Mutating a nanobody against a Linum tenue SHSP domain protein

A loop tyrosine, next to a proline, is the most distinctive residue of this site on the SHSP domain-containing protein of Linum tenue. The site also includes strands bearing valines and acidic side chains, a second proline and an aspartate-rich loop.

Target sequence: MVFFPNGTTEAEFANILNRNRGAIALSGAASMQRIGSGIGQMNIGESDGFYIFRVSLPGVSGSDDSFSCVVDPTGMVEMQGVSTTGEQVVEKPPQVFFMETRNLCPPGPFSIKFRLPGPVLPYQLRSSFVDGMFEGIVRRNS

Starting nanobody (VHH) sequence: QVQLQESGGGLVQAGGSLRLSCAASGNISSIKQMGWYRQAPGKEREFVAAIYRGDITDYADSVKGRFTISRDNAKNTVYLQMNSLKPEDTAVYYCASNNGKYWGQGTQVTVSS

All structures and outcomes here come from computation, and none has been measured. Residues are numbered sequentially along each chain, not by an antibody scheme.

In the starting model, the binder's CDR1 reaches target Val70, Glu78 and Gln80, while CDR2 gathers around target Pro73. CDR3 runs along the strand bearing Val70 and Val71 to the loop around Asp65, and the binder's framework Phe47 meets the loop tyrosine, Tyr123. Every mutation is in the binder and is made on the best design so far.

What do K32P and D58N do together? Lys32 in CDR1 lies against target Val70, forms a salt bridge with Glu78 and hydrogen bonds to Gln80. Asp58 in CDR2 rests on target Pro73.

Prediction: The mutant is about as likely to bind, by the model, and the starting design stays. Pro32 still touches target Val70 and Glu78, and Asn58 still meets Pro73. The pose shifts, and new hydrogen bonds from binder Ser30 and Asn98 may offset the lost salt bridge.

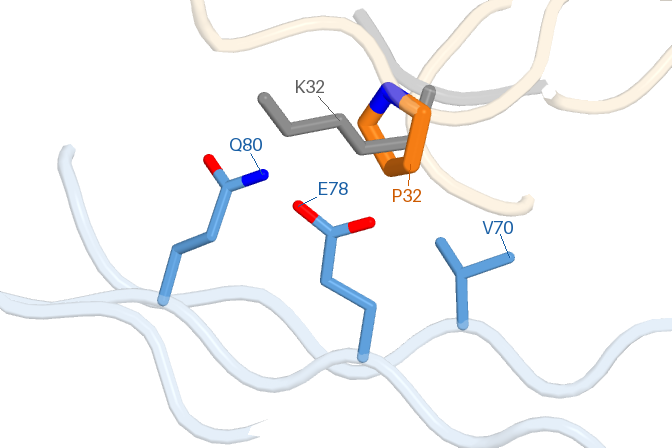
K32P beside target Val70, Glu78 and Gln80, with the old side chain in gray, the new one in orange and target residues in blue. Each close-up shows one of several predicted models, with close polar atoms joined by dashes; a bond that most other predictions lack is treated as absent in the text.

How does a mutant with Y52G and N99Y fare? Tyr52 in CDR2 covers target Asp72, Pro73 and Pro122, while Asn99 in CDR3 touches target Val70 and hydrogen bonds to the Val71 backbone.

Prediction: The pair is predicted to be strongly deleterious. No reliable pose emerges, so contacts cannot explain the result. Removing one ring may leave a gap, and adding another may crowd the strand.

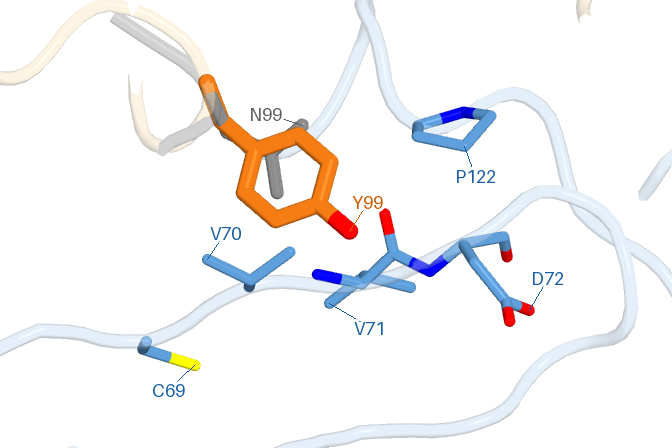
N99Y, laid onto the earlier design's pose, near target Val70, Val71 and Asp72.

What about N99I alone? It replaces the amide that sits against target Val70 and bonds to the Val71 backbone.

Prediction: By the model, this mutant is less likely to bind. Ile99 touches both valines, but its side chain cannot form a hydrogen bond. The exposed strand backbone seems to need a polar partner more than extra hydrophobic contact.

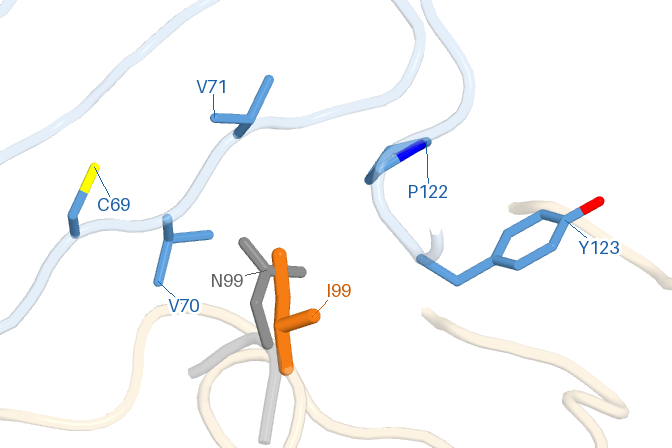
N99I with target Cys69, Val70 and Val71.

What follows from Q33E with N99Q? Gln33 in CDR1 only grazes target Val70, and Asn99 contacts that valine and the backbone of Val71.

Prediction: These mutations are predicted to be beneficial, and both are carried forward. Gln99 keeps the backbone hydrogen bond, while Glu33 remains at the fringe of target Val70. The backbone of binder Ser30 now bonds to target Gln80, and binder Asn98 meets target Ser68. The longer amide may let the loops settle more comfortably, though neither mutation can be credited alone.

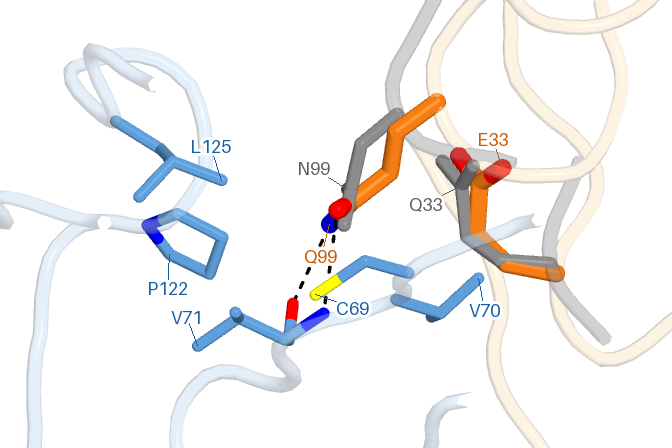
N99Q and Q33E near target Val70, Val71 and Pro122.

How do Y52R and Q99W compare with that design? Tyr52 now lies over target Val70, Asp72 and Pro73, and Gln99 supplies the bond to target Val71.

Prediction: The mutant is far less likely to bind, by the model, and takes a different pose. Trp99 spreads over target Asp72, Pro73, Pro122 and Tyr123, hydrogen bonding to the tyrosine, but Arg52 finds no lasting partner. The new contacts apparently cannot replace the ring and backbone bond given up.

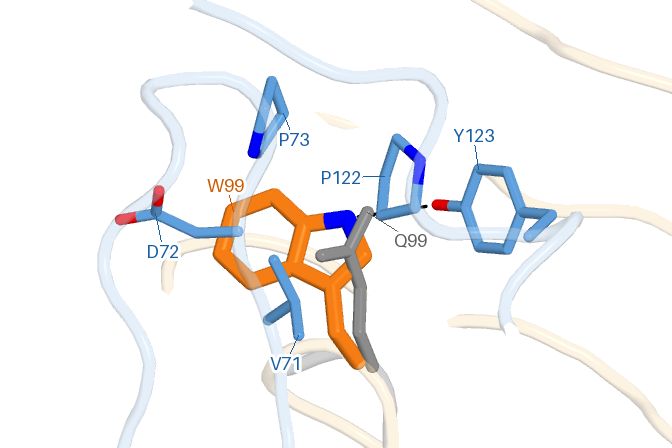
Q99W, with the old binder laid onto the new pose, among target Asp72, Pro73, Pro122 and Tyr123.

What is the effect of R53S and T57I, both in CDR2? Arg53 forms a salt bridge with target Glu78 but also sits near the positive Lys113. Thr57 just brushes target Pro73.

Prediction: The combination is predicted to be neutral and is not kept. Neither new side chain holds a contact with the target. Losing an attraction and a repulsion together may roughly cancel out.

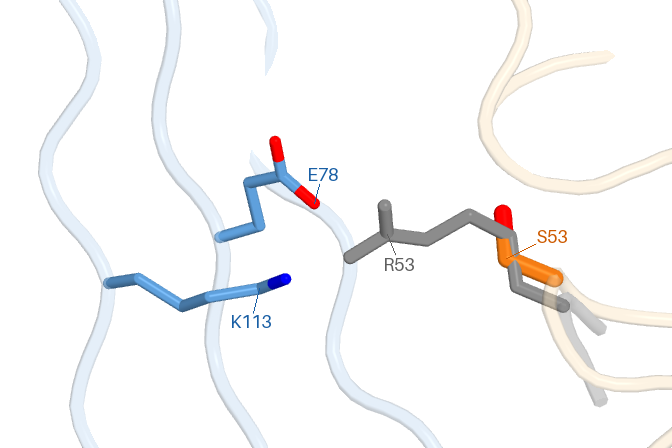
R53S with target Glu78 and Lys113.

What happens when Y52R is paired with D58S? Tyr52 contacts target Val70, Asp72 and Pro73, and Asp58 leans on the same proline.

Prediction: Binding becomes far less likely, by the model. There is no trustworthy pose from which to read contacts. Arg52 is common to this mutant and the earlier Y52R pair, which suggests that a flexible, charged chain is a poor substitute for the ring.

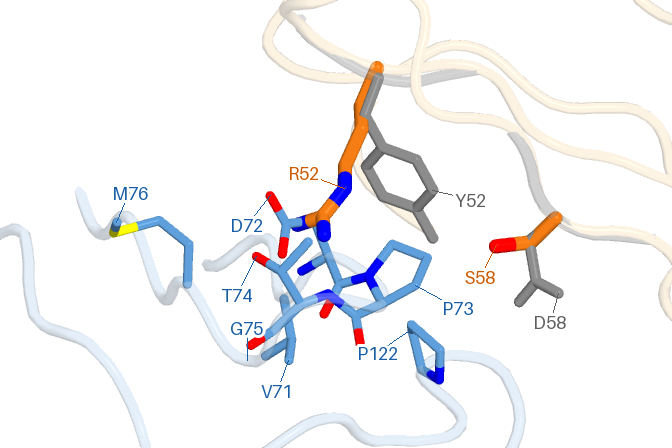
Y52R and D58S, laid onto the earlier design's pose, near target Asp72, Pro73 and Thr74.

How does the design respond to Y52L and T57S? Tyr52 spans target Val70, Asp72 and Pro73, whereas Thr57 hardly reaches the proline.

Prediction: A strongly deleterious effect is predicted. Leu52 merely skims target Tyr123, and Ser57 has no stable contact. Binder Lys32 loses its salt bridge to target Glu78 as other CDR1 residues pick up target Asp65. Hydrophobicity alone at position 52 seems insufficient, although T57S could contribute.

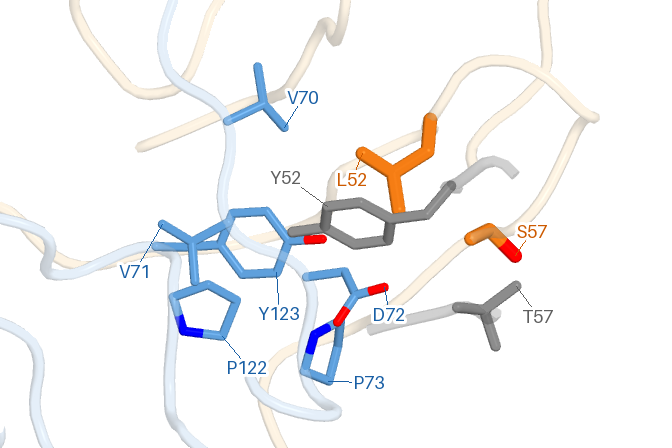
Y52L and T57S with target Val70, Asp72, Pro73 and Tyr123.

What comes of Y52F with Y102H? Tyr52 rests on target Val70, Asp72 and Pro73, and Tyr102 in CDR3 hydrogen bonds to the backbone of target Asp65.

Prediction: This mutant is more likely to bind, by the model, and becomes the best design so far. Phe52 keeps the ring's contacts and adds target Val71 and Tyr123, while His102 hydrogen bonds to Asp65. Target Tyr123 also gains a hydrogen bond from binder Glu33 and contacts with binder Tyr37 and Ala50. Dropping the hydroxyl at position 52 may let the binder close around that tyrosine, but Y102H may share the credit.

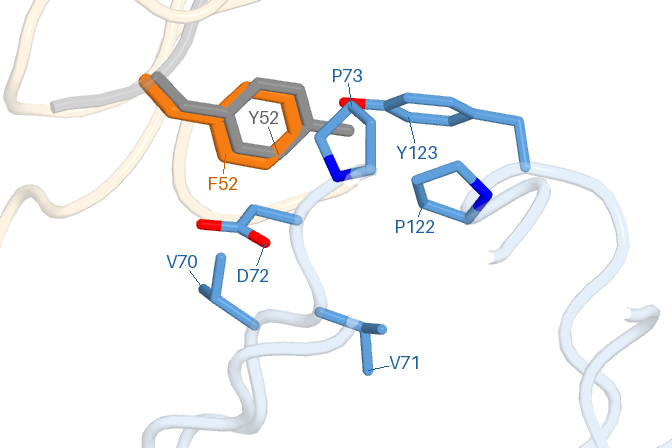
Y52F among target Val70, Val71, Asp72, Pro73 and Tyr123.

What if F52Y and Q99N restore two starting residues? Phe52 touches target Val70 through Pro73 as well as Tyr123. Gln99 touches target Val70 and Tyr123 and bonds to the Val71 backbone.

Prediction: The reversal is predicted to be deleterious. Asn99 retains the backbone bond and Tyr52 reaches target Pro122, but neither touches Tyr123, which also loses binder Glu33, Tyr37 and Ala50. This supports the idea that enclosing the target tyrosine matters, without separating the two mutations.

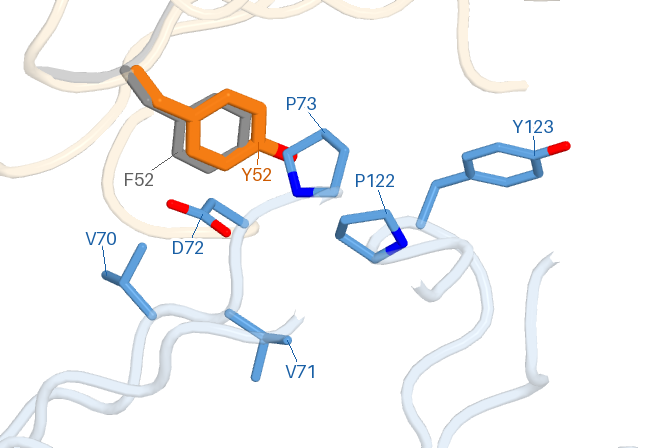
F52Y beside target Val70, Pro73, Pro122 and Tyr123.

What does T57I do by itself? Thr57 makes only glancing contact with target Pro73.

Prediction: By the model, the likelihood of binding is essentially unchanged, and threonine stays. Ile57 has no consistent target partner, so this position probably lies outside the working interface.

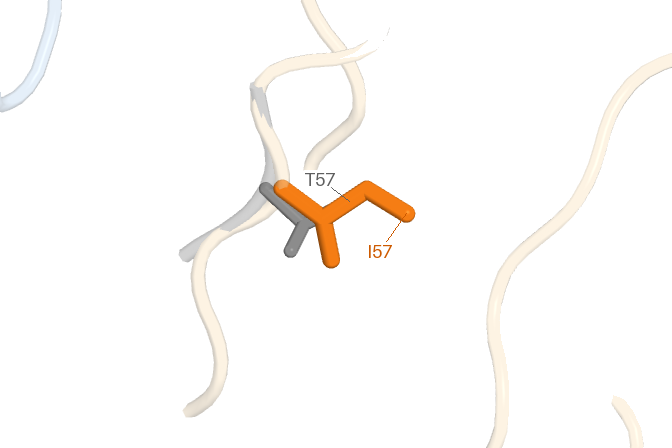
T57I, with no target residue close enough to be drawn.

How does D58Y fare? In the best design so far, Asp58 lies against target Pro73 and Tyr123.

Prediction: The mutation is predicted to be beneficial and is carried forward. Tyr58 keeps both contacts and adds target Pro122, while binder Gln1 settles against target Asp65. Aromatic rings stack well on prolines, so tyrosine probably suits this largely nonpolar patch better than a short, charged side chain.

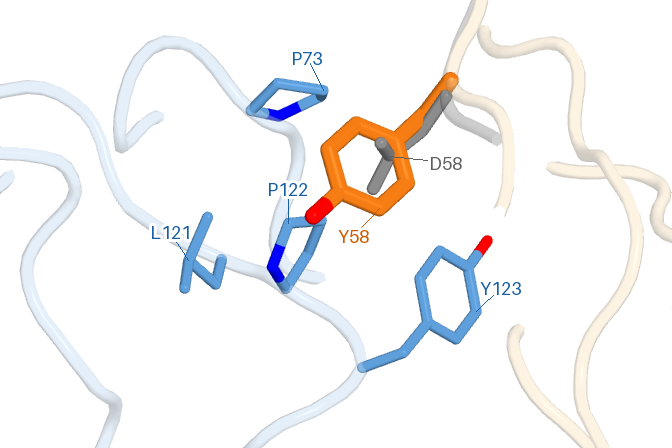
D58Y with target Pro73, Leu121, Pro122 and Tyr123.

What results from K32A together with F52L? Lys32 touches target Val70 and pairs with Glu78, and Phe52 covers target Val70, Asp72, Pro73 and Tyr123.

Prediction: The model makes this mutant far less likely to bind. The pose shifts, leaving Ala32 with only target Val70 and Leu52 with only Asp72. Binder Glu33 and Ala50 also let go of target Tyr123. The missing ring is the likelier cause, since the mutant carrying K32P tolerates losing the salt bridge, but neither mutation is isolated here.

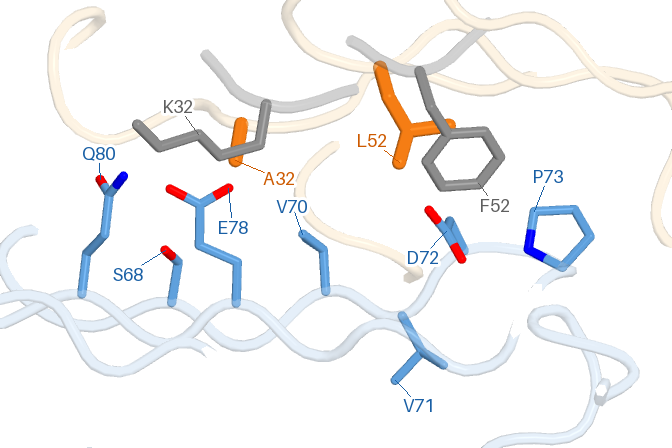
F52L and K32A near target Val70, Asp72, Pro73 and Glu78.

Where does Y58N leave the design? Tyr58 lies across target Pro73, Pro122 and Tyr123.

Prediction: This change is predicted to be deleterious. Asn58 reaches target Pro73 and Tyr123 but not Pro122, just as aspartate does. Because asparagine is uncharged, tyrosine's advantage probably comes from its broad ring and not simply from removing a charge.

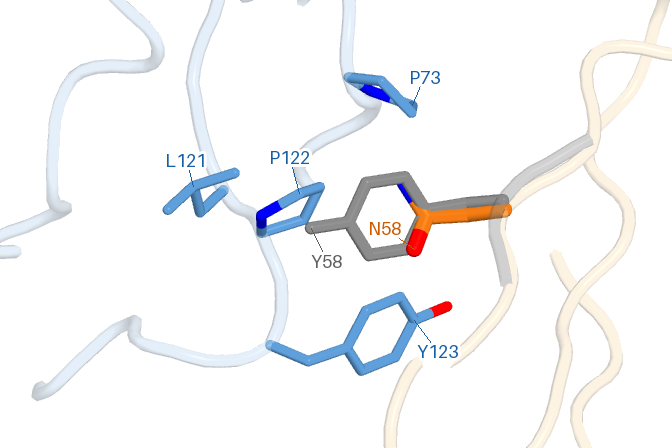
Y58N beside target Pro73, Pro122 and Tyr123.

What do Y58L and N98G do in combination? Tyr58 contacts target Pro73, Pro122 and Tyr123. Asn98 in CDR3 sits against target Ser68 and Val70 and hydrogen bonds to the serine.

Prediction: Together they make binding far less likely, by the model. Leu58 retains target Pro122 and Tyr123 but loses Pro73, and Gly98 keeps only a faint touch on Val70. Binder Lys32 gains a hydrogen bond to target Gln80. Poorer packing, the lost serine bond and a looser CDR3 could all contribute.

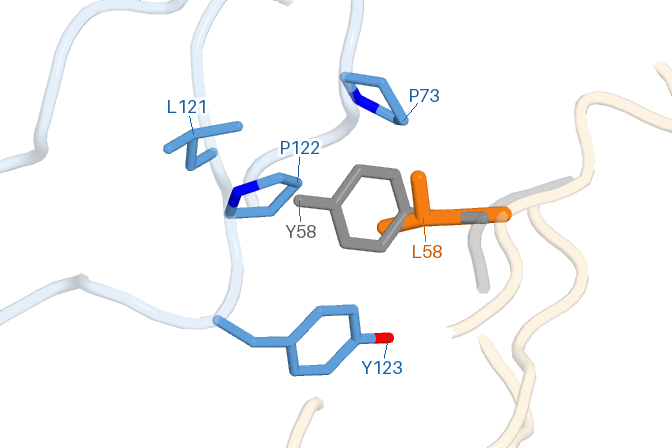
Y58L with target Pro73, Leu121, Pro122 and Tyr123.

How does F52M compare? It puts a flexible, hydrophobic chain in place of the ring that meets target Val70, Asp72, Pro73 and Tyr123.

Prediction: The mutation is predicted to be strongly deleterious. Met52 touches only target Asp72, and binder Ile56 loses target Pro73, although binder Gln99 gains contact with Val71. As a single mutation, this is the clearest sign that position 52 needs a flat, rigid ring to span the patch.

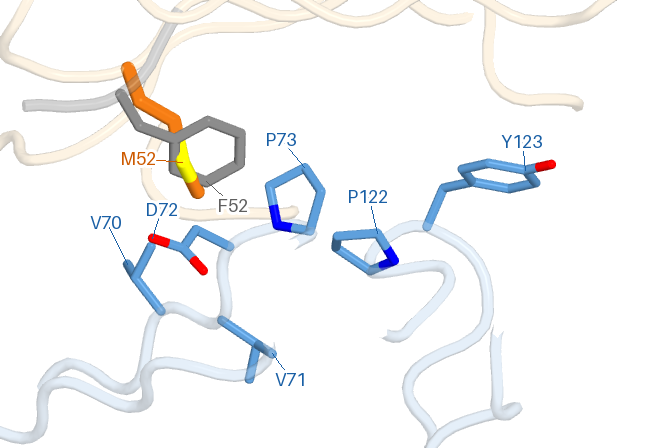
F52M among target Val70, Asp72, Pro73 and Tyr123.

What is the effect of S30R? Ser30 in CDR1 hydrogen bonds to target Gln80 through its own backbone.

Prediction: The mutation is predicted to be neutral, and serine stays. Arg30 preserves the bond and adds a contact with target Ser66. A bond made by the backbone presumably depends little on the side chain.

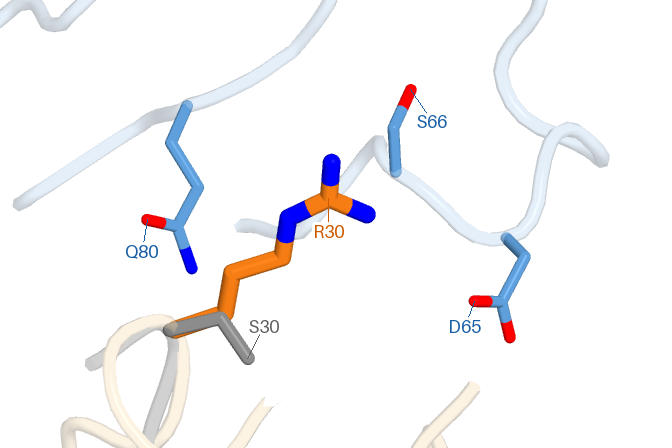
S30R near target Asp65, Ser66 and Gln80.

The best design overall carries Q33E, Y52F, D58Y, N99Q and Y102H. By the model, it is far more likely to bind than the starting nanobody, and its interface is predicted with confidence.

Final sequence: QVQLQESGGGLVQAGGSLRLSCAASGNISSIKEMGWYRQAPGKEREFVAAIFRGDITYYADSVKGRFTISRDNAKNTVYLQMNSLKPEDTAVYYCASNQGKHWGQGTQVTVSS

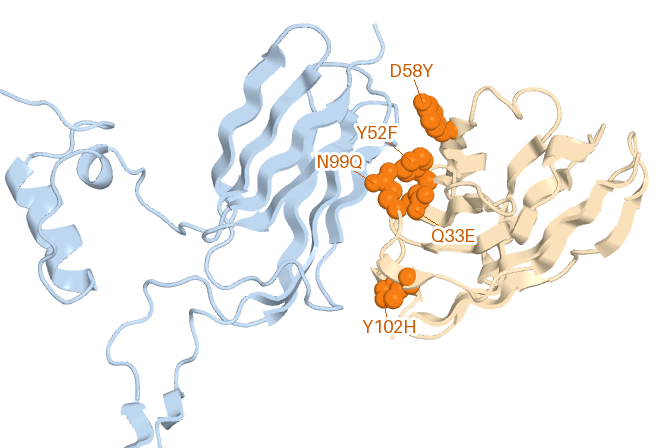
The whole final complex, with the target in pale blue, the binder in pale orange and the side chains that differ from the start as orange spheres.

Against this target, the predictions favor two aromatic side chains in CDR2: phenylalanine at position 52 across target Val70, Asp72, Pro73 and Tyr123, and tyrosine at 58 across Pro73, Pro122 and Tyr123. Binder Glu33, Phe47 and Ala50 complete the setting for the target tyrosine. In CDR3 they favor polar partners, especially an amide at 99, glutamine in the best design, for the target Val71 backbone. Binder Asn98 bonds to target Ser68, and binder Lys101 and His102 hold the acidic loop, though their separate contributions are untested.

The predictions disfavor replacing the ring at 52 with a small, charged or aliphatic residue, shrinking position 58, or trading the hydrogen bond at 99 for hydrophobic bulk. Glycine at 98 is also suspect, while the substitutions tried at binder positions 30, 53 and 57 offer no clear predicted gain.